# Fitting an antibody to a Halovenus HTH domain

How do you grip a surface that mixes acids, bases and exposed backbone? That is the problem on this HTH domain-containing protein from Halovenus, where charged helices flank a short loop with little side chain to hold.

Target sequence: MSEHGRETTYGLEDVTAVFEAREDYAEPLTATEVADELGCSRRTALNKLHDLESETDLTSKTVGARSRVWWIPVHV

Starting antibody Fv: VH: QVQLQESGPGLVAPSQSLSITCTVSGFSLTSHIVNWVRQPPGKGLEWLGMISPSGITIYNSALKSRLSISKDNSKSQVFLKMNSLHTDDTARYYCARQDDLRFDYWGQGTTVTVSS VL: DIVLTQSPASLSASVGETVTITCRASGNVNKNLAWYQQKQGKSPQLLVYYASNLADGVPSRFSGSGSGTQYSLKINSLQPDDFGSYYCQHLDDPPYTFGGGTKLEIK

Predicted structure:
Amino acid sequence: MSEHGRETTYGLEDVTAVFEAREDYAEPLTATEVADELGCSRRTALNKLHDLESETDLTSKTVGARSRVWWIPVHV
Amino acid sequence: QVQLQESGPGLVAPSQSLSITCTVSGFSLTSHIVNWVRQPPGKGLEWLGMISPSGITIYNSALKSRLSISKDNSKSQVFLKMNSLHTDDTARYYCARQDDLRFDYWGQGTTVTVSS
Amino acid sequence: DIVLTQSPASLSASVGETVTITCRASGNVNKNLAWYQQKQGKSPQLLVYYASNLADGVPSRFSGSGSGTQYSLKINSLQPDDFGSYYCQHLDDPPYTFGGGTKLEIK
Repeated sequence: MSEHGRETTYGLEDVTAVFEAREDYAEPLTATEVADELGCSRRTALNKLHDLESETDLTSKTVGARSRVWWIPVHV
Repeated sequence: QVQLQESGPGLVAPSQSLSITCTVSGFSLTSHIVNWVRQPPGKGLEWLGMISPSGITIYNSALKSRLSISKDNSKSQVFLKMNSLHTDDTARYYCARQDDLRFDYWGQGTTVTVSS
Repeated sequence: DIVLTQSPASLSASVGETVTITCRASGNVNKNLAWYQQKQGKSPQLLVYYASNLADGVPSRFSGSGSGTQYSLKINSLQPDDFGSYYCQHLDDPPYTFGGGTKLEIK
């Protein structure tokens, strides 16, 4: 778990696992990339990403006109 | 042509472990999720779990403590292992490819009987 | 976990009739719902995805509909080849559970 240390909301462990399966945990992913890994809709992935961001150190930003990416920050 | 084929032991004793192999062709295990589904005789379909392109697994919560799904991408094989078998685990076991929000290709299934 | 309740559990109908099978979800599945047909002794086959899209090769006498928690599969002009079991499945959020099935028998 991140520096926040608390259990994530039900079902959010799988989202964290998507990021932790990358060679680089800080690799930015779109909601579509997360959805493809979980087998869910983009809408479901987006909702989970927002929930995980609110509960952990998962970080996001908008890139380009309409894309958002998320990542787990590297911390020291 | 996408194909999936399950291969399993047929008959297994209670308390032993079940191992089933799903061999796929016509697609890469790095591009699609593969799901496992079982069907006891005369009963409905039960989702068991899945393995993602990057190797993430999600399991049916009632069975999670006994299930393990893994794969070998280079051999195009997905593996299901179930420990501590009960006679209630008697079923036809399927693997299915997931494309977007649908299971579009299914194997023909393999029957596993758990009996003394 | 989302529970899918299918109705009826079994159904007998004559060739040429129109039948409707329903699937109720315990929570909103946002049209992420598929229907499968399983003939005796065979693997399930996809009929409908995203609630209403027909899979390739499925006759137009099949149609799916619904939103939220309520979904239906309709079979117009029932043919002898249509008998078997029908299952709904949601793919909204894992676990990807199935309905209990509807057995359709042709009189």

None of these binders has been made or assayed, so structures and binding outcomes alike are predictions. Numbering is sequential along each chain. Each step mutates the incumbent, the best design so far, and mutations carry forward only when a variant replaces it.

## The heavy-chain side of the site

Step 1. Summary for heavy-chain S52V/I58N: a large predicted setback. The serine hydrogen-bonds to target E37, and the isoleucine rests against target D14. Valine has no hydroxyl to offer the carboxylate, a plausible cause, but the variant has no reliable pose to inspect.

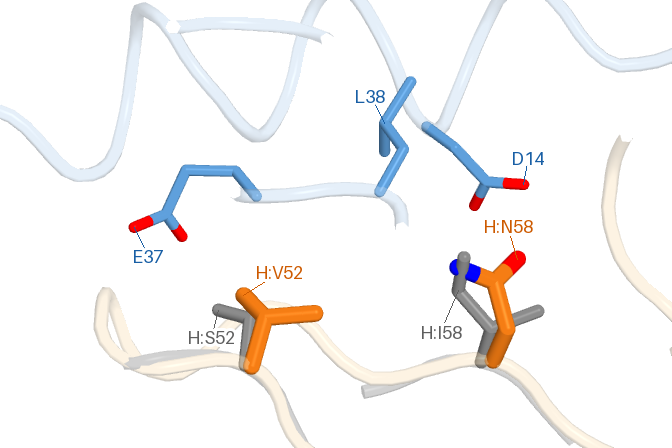
Heavy-chain S52V/I58N overlaid on the incumbent's pose near target D14, E37 and L38, with old side chains gray, new ones orange and target residues blue. These views use one predicted model apiece and draw its polar contacts as dashes; the description keeps to bonds found in a majority of the models.

Step 2. Annotation for heavy-chain P53N/L101S: predicted to be strongly affinity-reducing. The proline lies against target E37, and the leucine covers target C40 and S41. The variant cannot be placed with confidence, perhaps because both nonpolar surfaces turn polar.

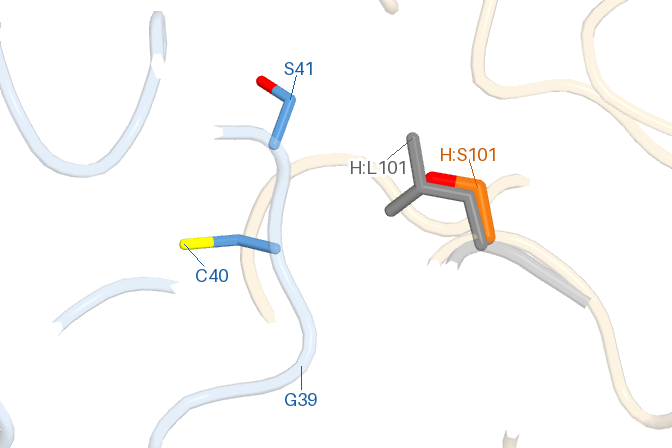
Heavy-chain L101S overlaid on the incumbent's pose beside target G39, C40 and S41.

Step 3. With heavy-chain I58L/Q98R, binding is expected to increase greatly, and this variant becomes the incumbent. The glutamine hydrogen-bonds to the target G39 backbone. Arginine instead packs there, bonds to the target C40 backbone and forms a salt bridge with target D36. Leucine only grazes target D14 and L38, so arginine's reach looks the likelier explanation, though neither mutation is isolated. Light-chain D92 also trades a backbone hydrogen bond with target T44 for bonds to S41.

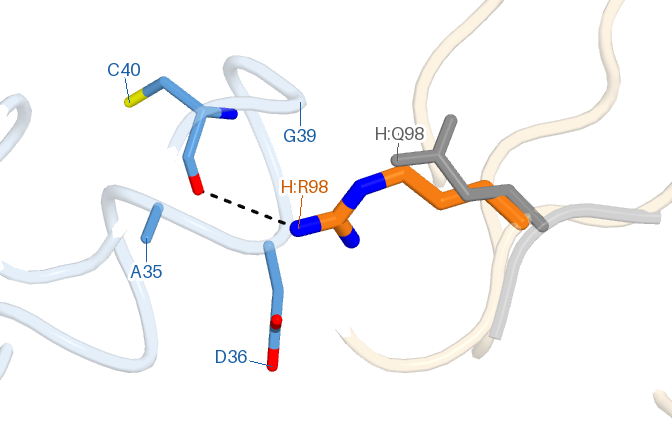
Heavy-chain Q98R with target A35, D36, G39 and C40.

## Around target R43, T9 and D36

Step 4. Predicted binding verdict, light-chain N30Y/P95M: improved, and both carry forward. Tyrosine replaces a hydrogen bond to target R43 with packing, which suits arginine's flat guanidinium. The proline has no steady contact, whereas methionine makes a backbone hydrogen bond to target T9. Heavy-chain W47 now meets that threonine too, and light-chain D92 gains a salt bridge to target R43.

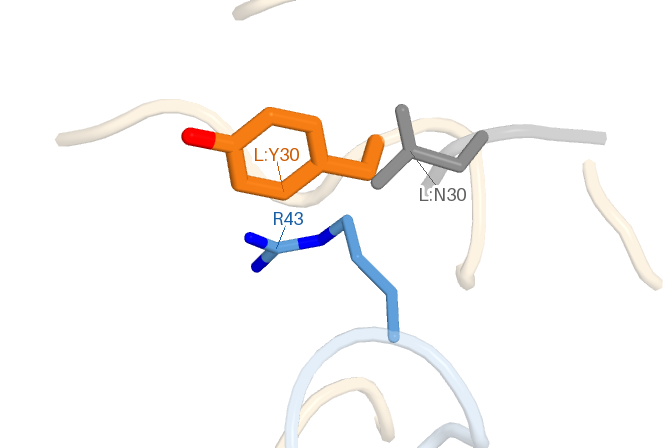
Light-chain N30Y with target R43.

Step 5. Bottom line on heavy-chain L58I/R98W: improved predicted binding, and a new incumbent. The leucine, by now against target Y10 and D14, reverts to isoleucine, which contacts target T9 and Y10. Tryptophan gives up arginine's salt bridge and hydrogen bond to lie across target D36 and G39, suggesting that coverage can substitute for charge here. Packing also appears between heavy-chain L101 and target C40, and between light-chain M95 and target T9.

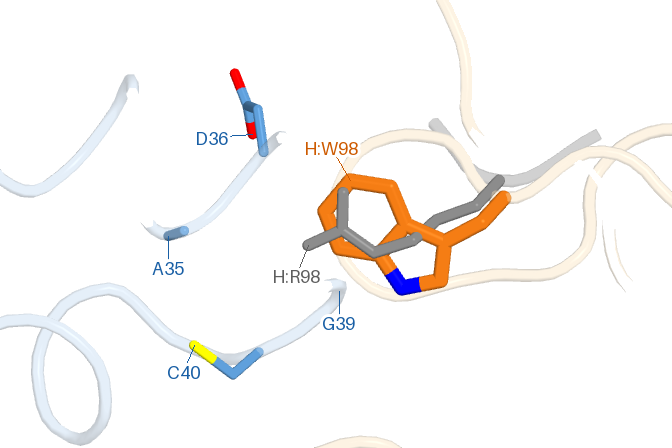
Heavy-chain R98W with target A35, D36, G39 and C40.

## CDR-L3 and its heavy-chain neighbours

Step 6. Modelled light-chain D92Y/D93Y. Verdict: a large loss. The aspartates form salt bridges with target R43 and K48 respectively, and between them hydrogen-bond to target Y10, S41 and T44. No dependable pose emerges with the tyrosines. Lost charge and added bulk are both reasonable suspects.

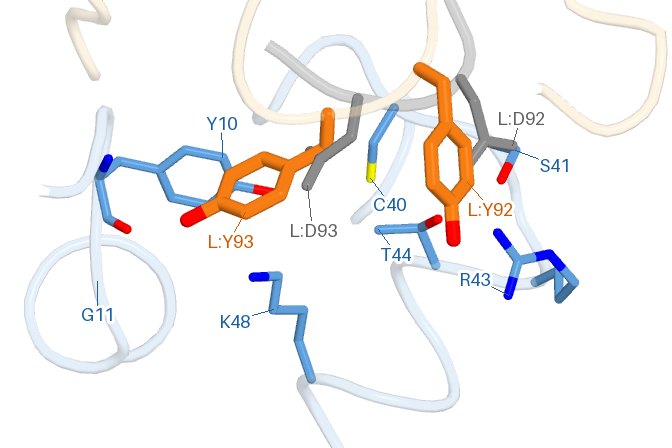
Light-chain D92Y/D93Y overlaid on the incumbent's pose near target Y10, S41, R43, T44 and K48.

Step 7. Summary for heavy-chain W98F with light-chain Y96R: a predicted setback. The smaller phenylalanine still touches target G39 but misses D36. Arginine exchanges tyrosine's packing and backbone bond at target G39 for a bond to the L38 backbone. Heavy-chain packing on target T9 goes too, so the disturbance seems to spread.

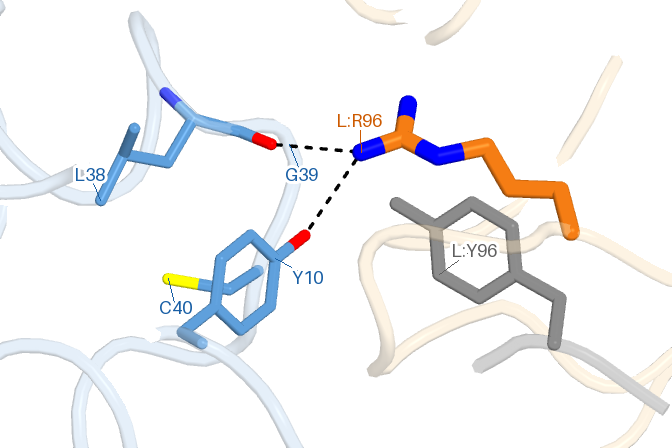
Light-chain Y96R with target Y10, L38, G39 and C40.

Step 8. Annotation for heavy-chain I58V with light-chain Y96D: sharply affinity-reducing, as modelled. Valine leaves target T9 and Y10 and merely brushes D14. Aspartate loses tyrosine's hold on target G39 and finds no lasting partner. Both replacements may simply be too short.

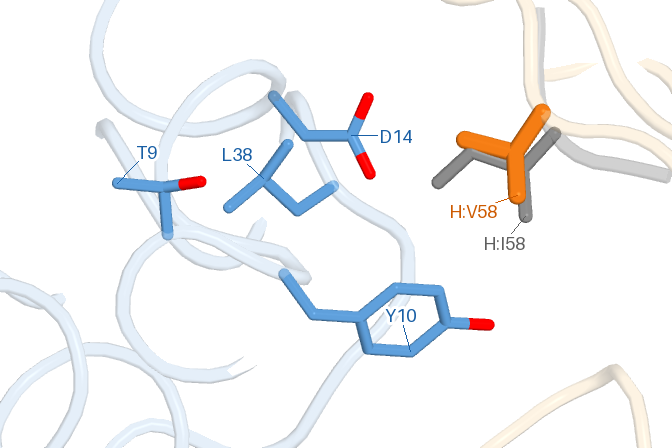
Heavy-chain I58V with target T9, Y10, D14 and L38.

Step 9. Once heavy-chain M50S and light-chain D93F are in place, binding is expected to decrease. Serine loses methionine's contact with target L38. Phenylalanine lies against target G11, D14, L38 and C40, but sacrifices aspartate's links to target K48 and Y10. The new packing apparently cannot cover the combined losses.

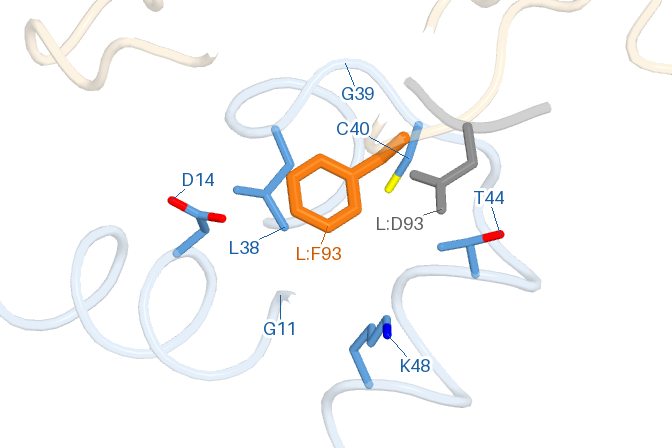
Light-chain D93F with target G11, D14, L38, C40 and K48.

## The light-chain rim at target R43

Step 10. Predicted binding verdict, light-chain Y30D/D92G: steady, so the incumbent stays. Glycine keeps the backbone-to-backbone bond with target S41 but loses the side-chain bonds, including the salt bridge to target R43. The new aspartate bridges to that arginine in place of tyrosine's packing, so relocating the charge may compensate.

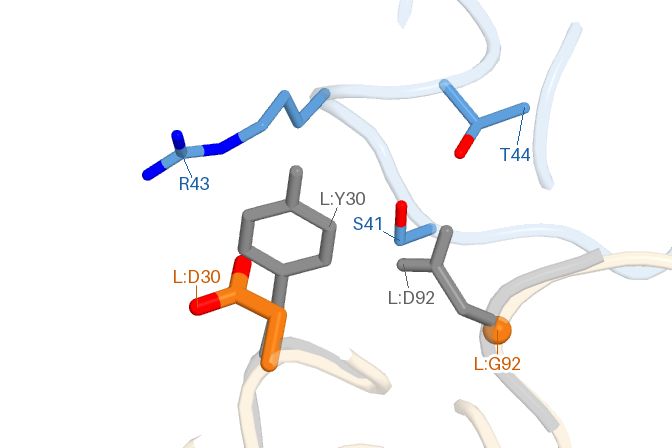
Light-chain Y30D/D92G with target S41, R43 and T44.

Step 11. Bottom line on light-chain Y30W/N32D: poorer predicted binding. Tryptophan packs against target R43 as tyrosine does, and aspartate adds a salt bridge there, replacing an asparagine that hardly reaches target S41. However, light-chain D92 loses its backbone pairing with that serine, and light-chain D93 its bond to target Y10. The extra ion pair may come at the expense of CDR-L3's fit.

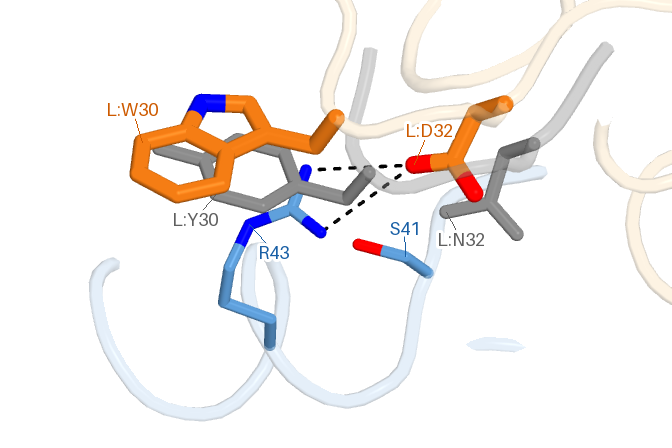
Light-chain Y30W/N32D with target S41 and R43.

## The target's G39 loop and N-terminal segment

Step 12. Modelled heavy-chain W98Q with light-chain M95P. Verdict: a large loss. Both restore starting residues. Glutamine bonds to the target G39 backbone instead of covering D36 and G39, while proline touches target Y10 instead of T9. Heavy-chain W47 and I58 also release that threonine, which suggests the packing around it matters.

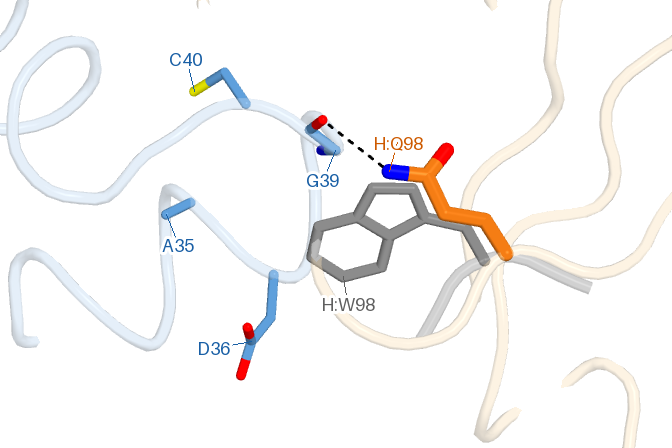
Heavy-chain W98Q with target A35, D36, G39 and C40.

Step 13. Summary for heavy-chain I56A with light-chain Y96W: a major predicted setback. The isoleucine covers target A17 and V18, and the tyrosine bonds to the target G39 backbone. Alanine may uncover the hydrophobic patch while tryptophan crowds the loop, but there is no trustworthy pose to confirm either idea.

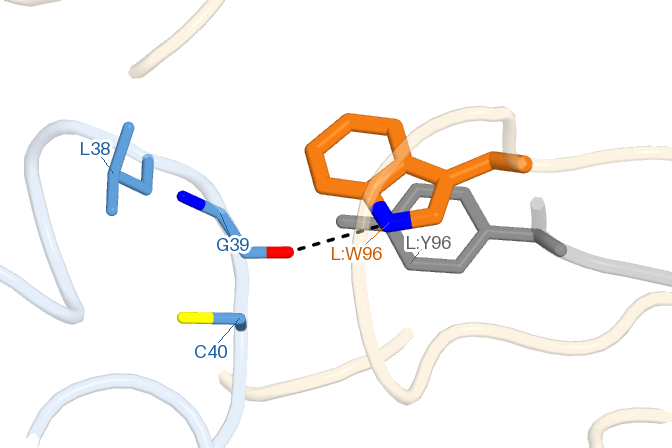
Light-chain Y96W overlaid on the incumbent's pose beside target L38, G39 and C40.

Step 14. Annotation for light-chain L91Y/M95I: computed to be strongly affinity-reducing. Tyrosine, like leucine, only skims target G39 and C40, and isoleucine keeps the target T9 packing while adding a backbone bond. These local contacts don't explain the drop. Elsewhere, heavy-chain W98 and L101 lose target D36 and C40 respectively, and light-chain D92 loses its backbone pairing with target S41, hinting at a wider shift.

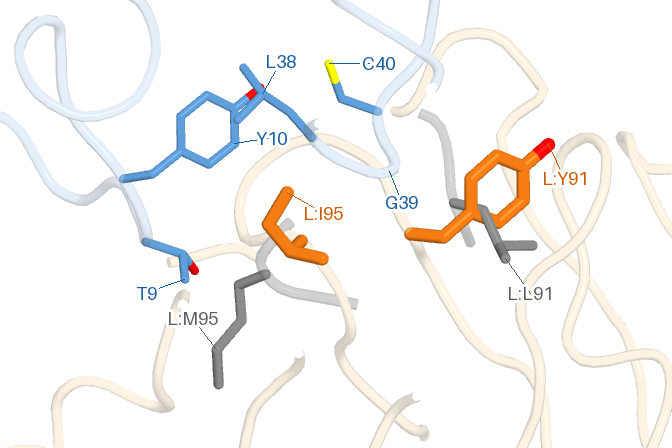
Light-chain L91Y/M95I with target T9, Y10, G39 and C40.

Step 15. With heavy-chain I58A and light-chain Y30E, binding is expected to fall relative to the incumbent. Alanine loses the packing on target T9 and Y10, and glutamate swaps packing on target R43 for a salt bridge. Heavy-chain W47, M50 and W98 also shed contacts, which the ion pair apparently fails to offset.

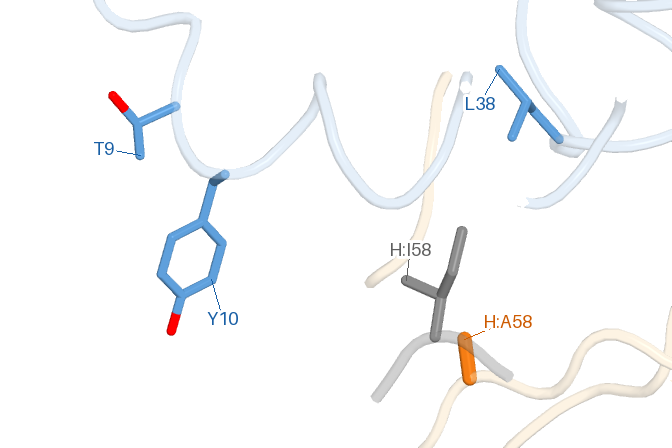
Heavy-chain I58A with target T9, Y10 and L38.

## Polar contacts from target E37 to K48

Step 16. Predicted binding verdict, light-chain D92N/Y96F: much worsened. Asparagine preserves the hydrogen bonds to target S41 and T44 but not the R43 salt bridge. Phenylalanine still sits against target G39, without the hydroxyl to bond to its backbone. Light-chain D93 also loses its bridge to target K48. Similar shape, it seems, is not enough.

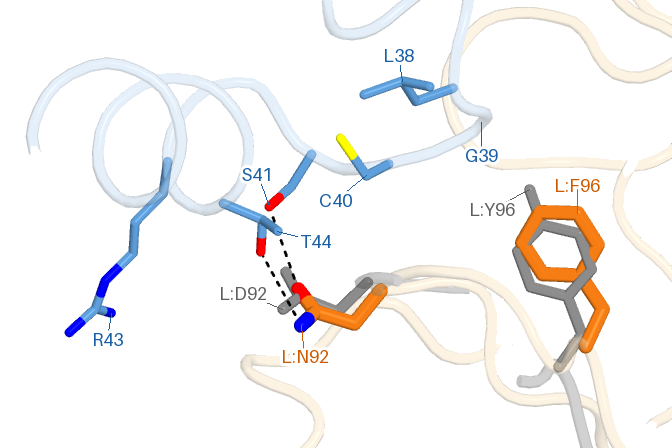
Light-chain D92N/Y96F with target G39, S41, R43 and T44.

Step 17. Bottom line on heavy-chain S52I with light-chain P94Q: far poorer predicted binding. The serine bonds to target E37, and the proline nestles against target Y10, G39 and C40. As in step 1, no convincing pose emerges without that hydroxyl, although losing proline's rigidity could matter as much.

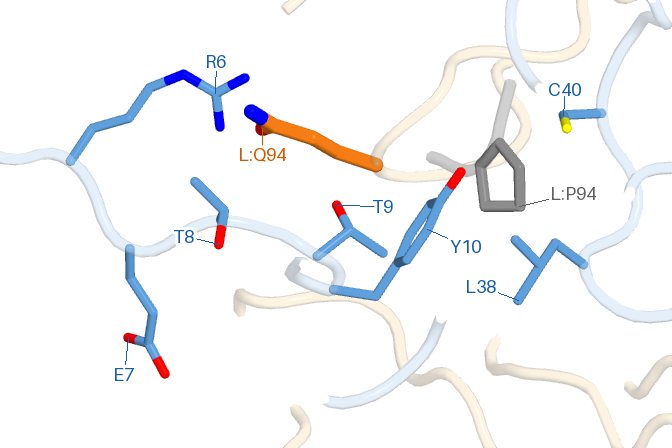
Light-chain P94Q overlaid on the incumbent's pose near target T9, Y10, L38 and C40.

## The whole interface

The best design comes from step 5 and is predicted to bind far better than the start. Its net mutations are heavy-chain Q98W and light-chain N30Y/P95M.

Final sequence: VH: QVQLQESGPGLVAPSQSLSITCTVSGFSLTSHIVNWVRQPPGKGLEWLGMISPSGITIYNSALKSRLSISKDNSKSQVFLKMNSLHTDDTARYYCARWDDLRFDYWGQGTTVTVSS VL: DIVLTQSPASLSASVGETVTITCRASGNVYKNLAWYQQKQGKSPQLLVYYASNLADGVPSRFSGSGSGTQYSLKINSLQPDDFGSYYCQHLDDPMYTFGGGTKLEIK

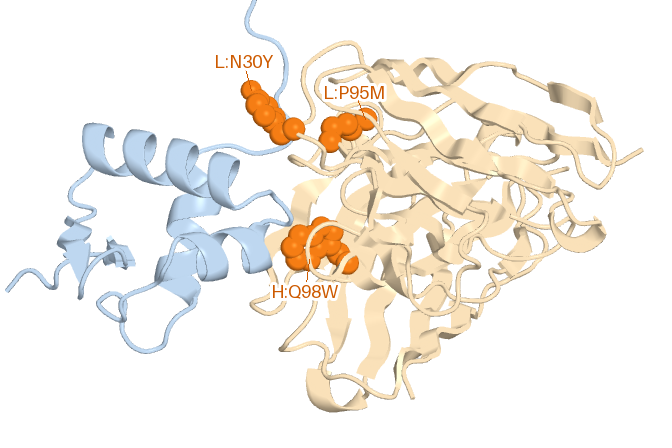
The final complex, with the target pale blue, the binder pale orange and side chains that differ from the start as orange spheres.

Because the mutations come in pairs, preferences at single positions are inferences. On the heavy-chain side, the predictions favor a broad aromatic at 98 over target D36 and G39, and small hydrogen-bond donors at 52 and 54 for target E37. They also favor substantial hydrophobic side chains at heavy-chain 50, 56 and 101, with heavy-chain W47 and I58 joining light-chain M95 around target T9.

On the light-chain side, they favor tyrosine at 96 for the target G39 backbone, proline at 94, and aspartate at 93 for target K48. Target R43 is well served by light-chain Y30 and D92, although an aspartate at light-chain 30 with glycine at 92 does about as well.

The predictions argue against trimming the hydrophobic contacts, removing bonded hydroxyls, or adding aromatic bulk to CDR-L3. They also disfavor extra salt bridges to target R43 when existing packing and backbone bonds are lost along the way.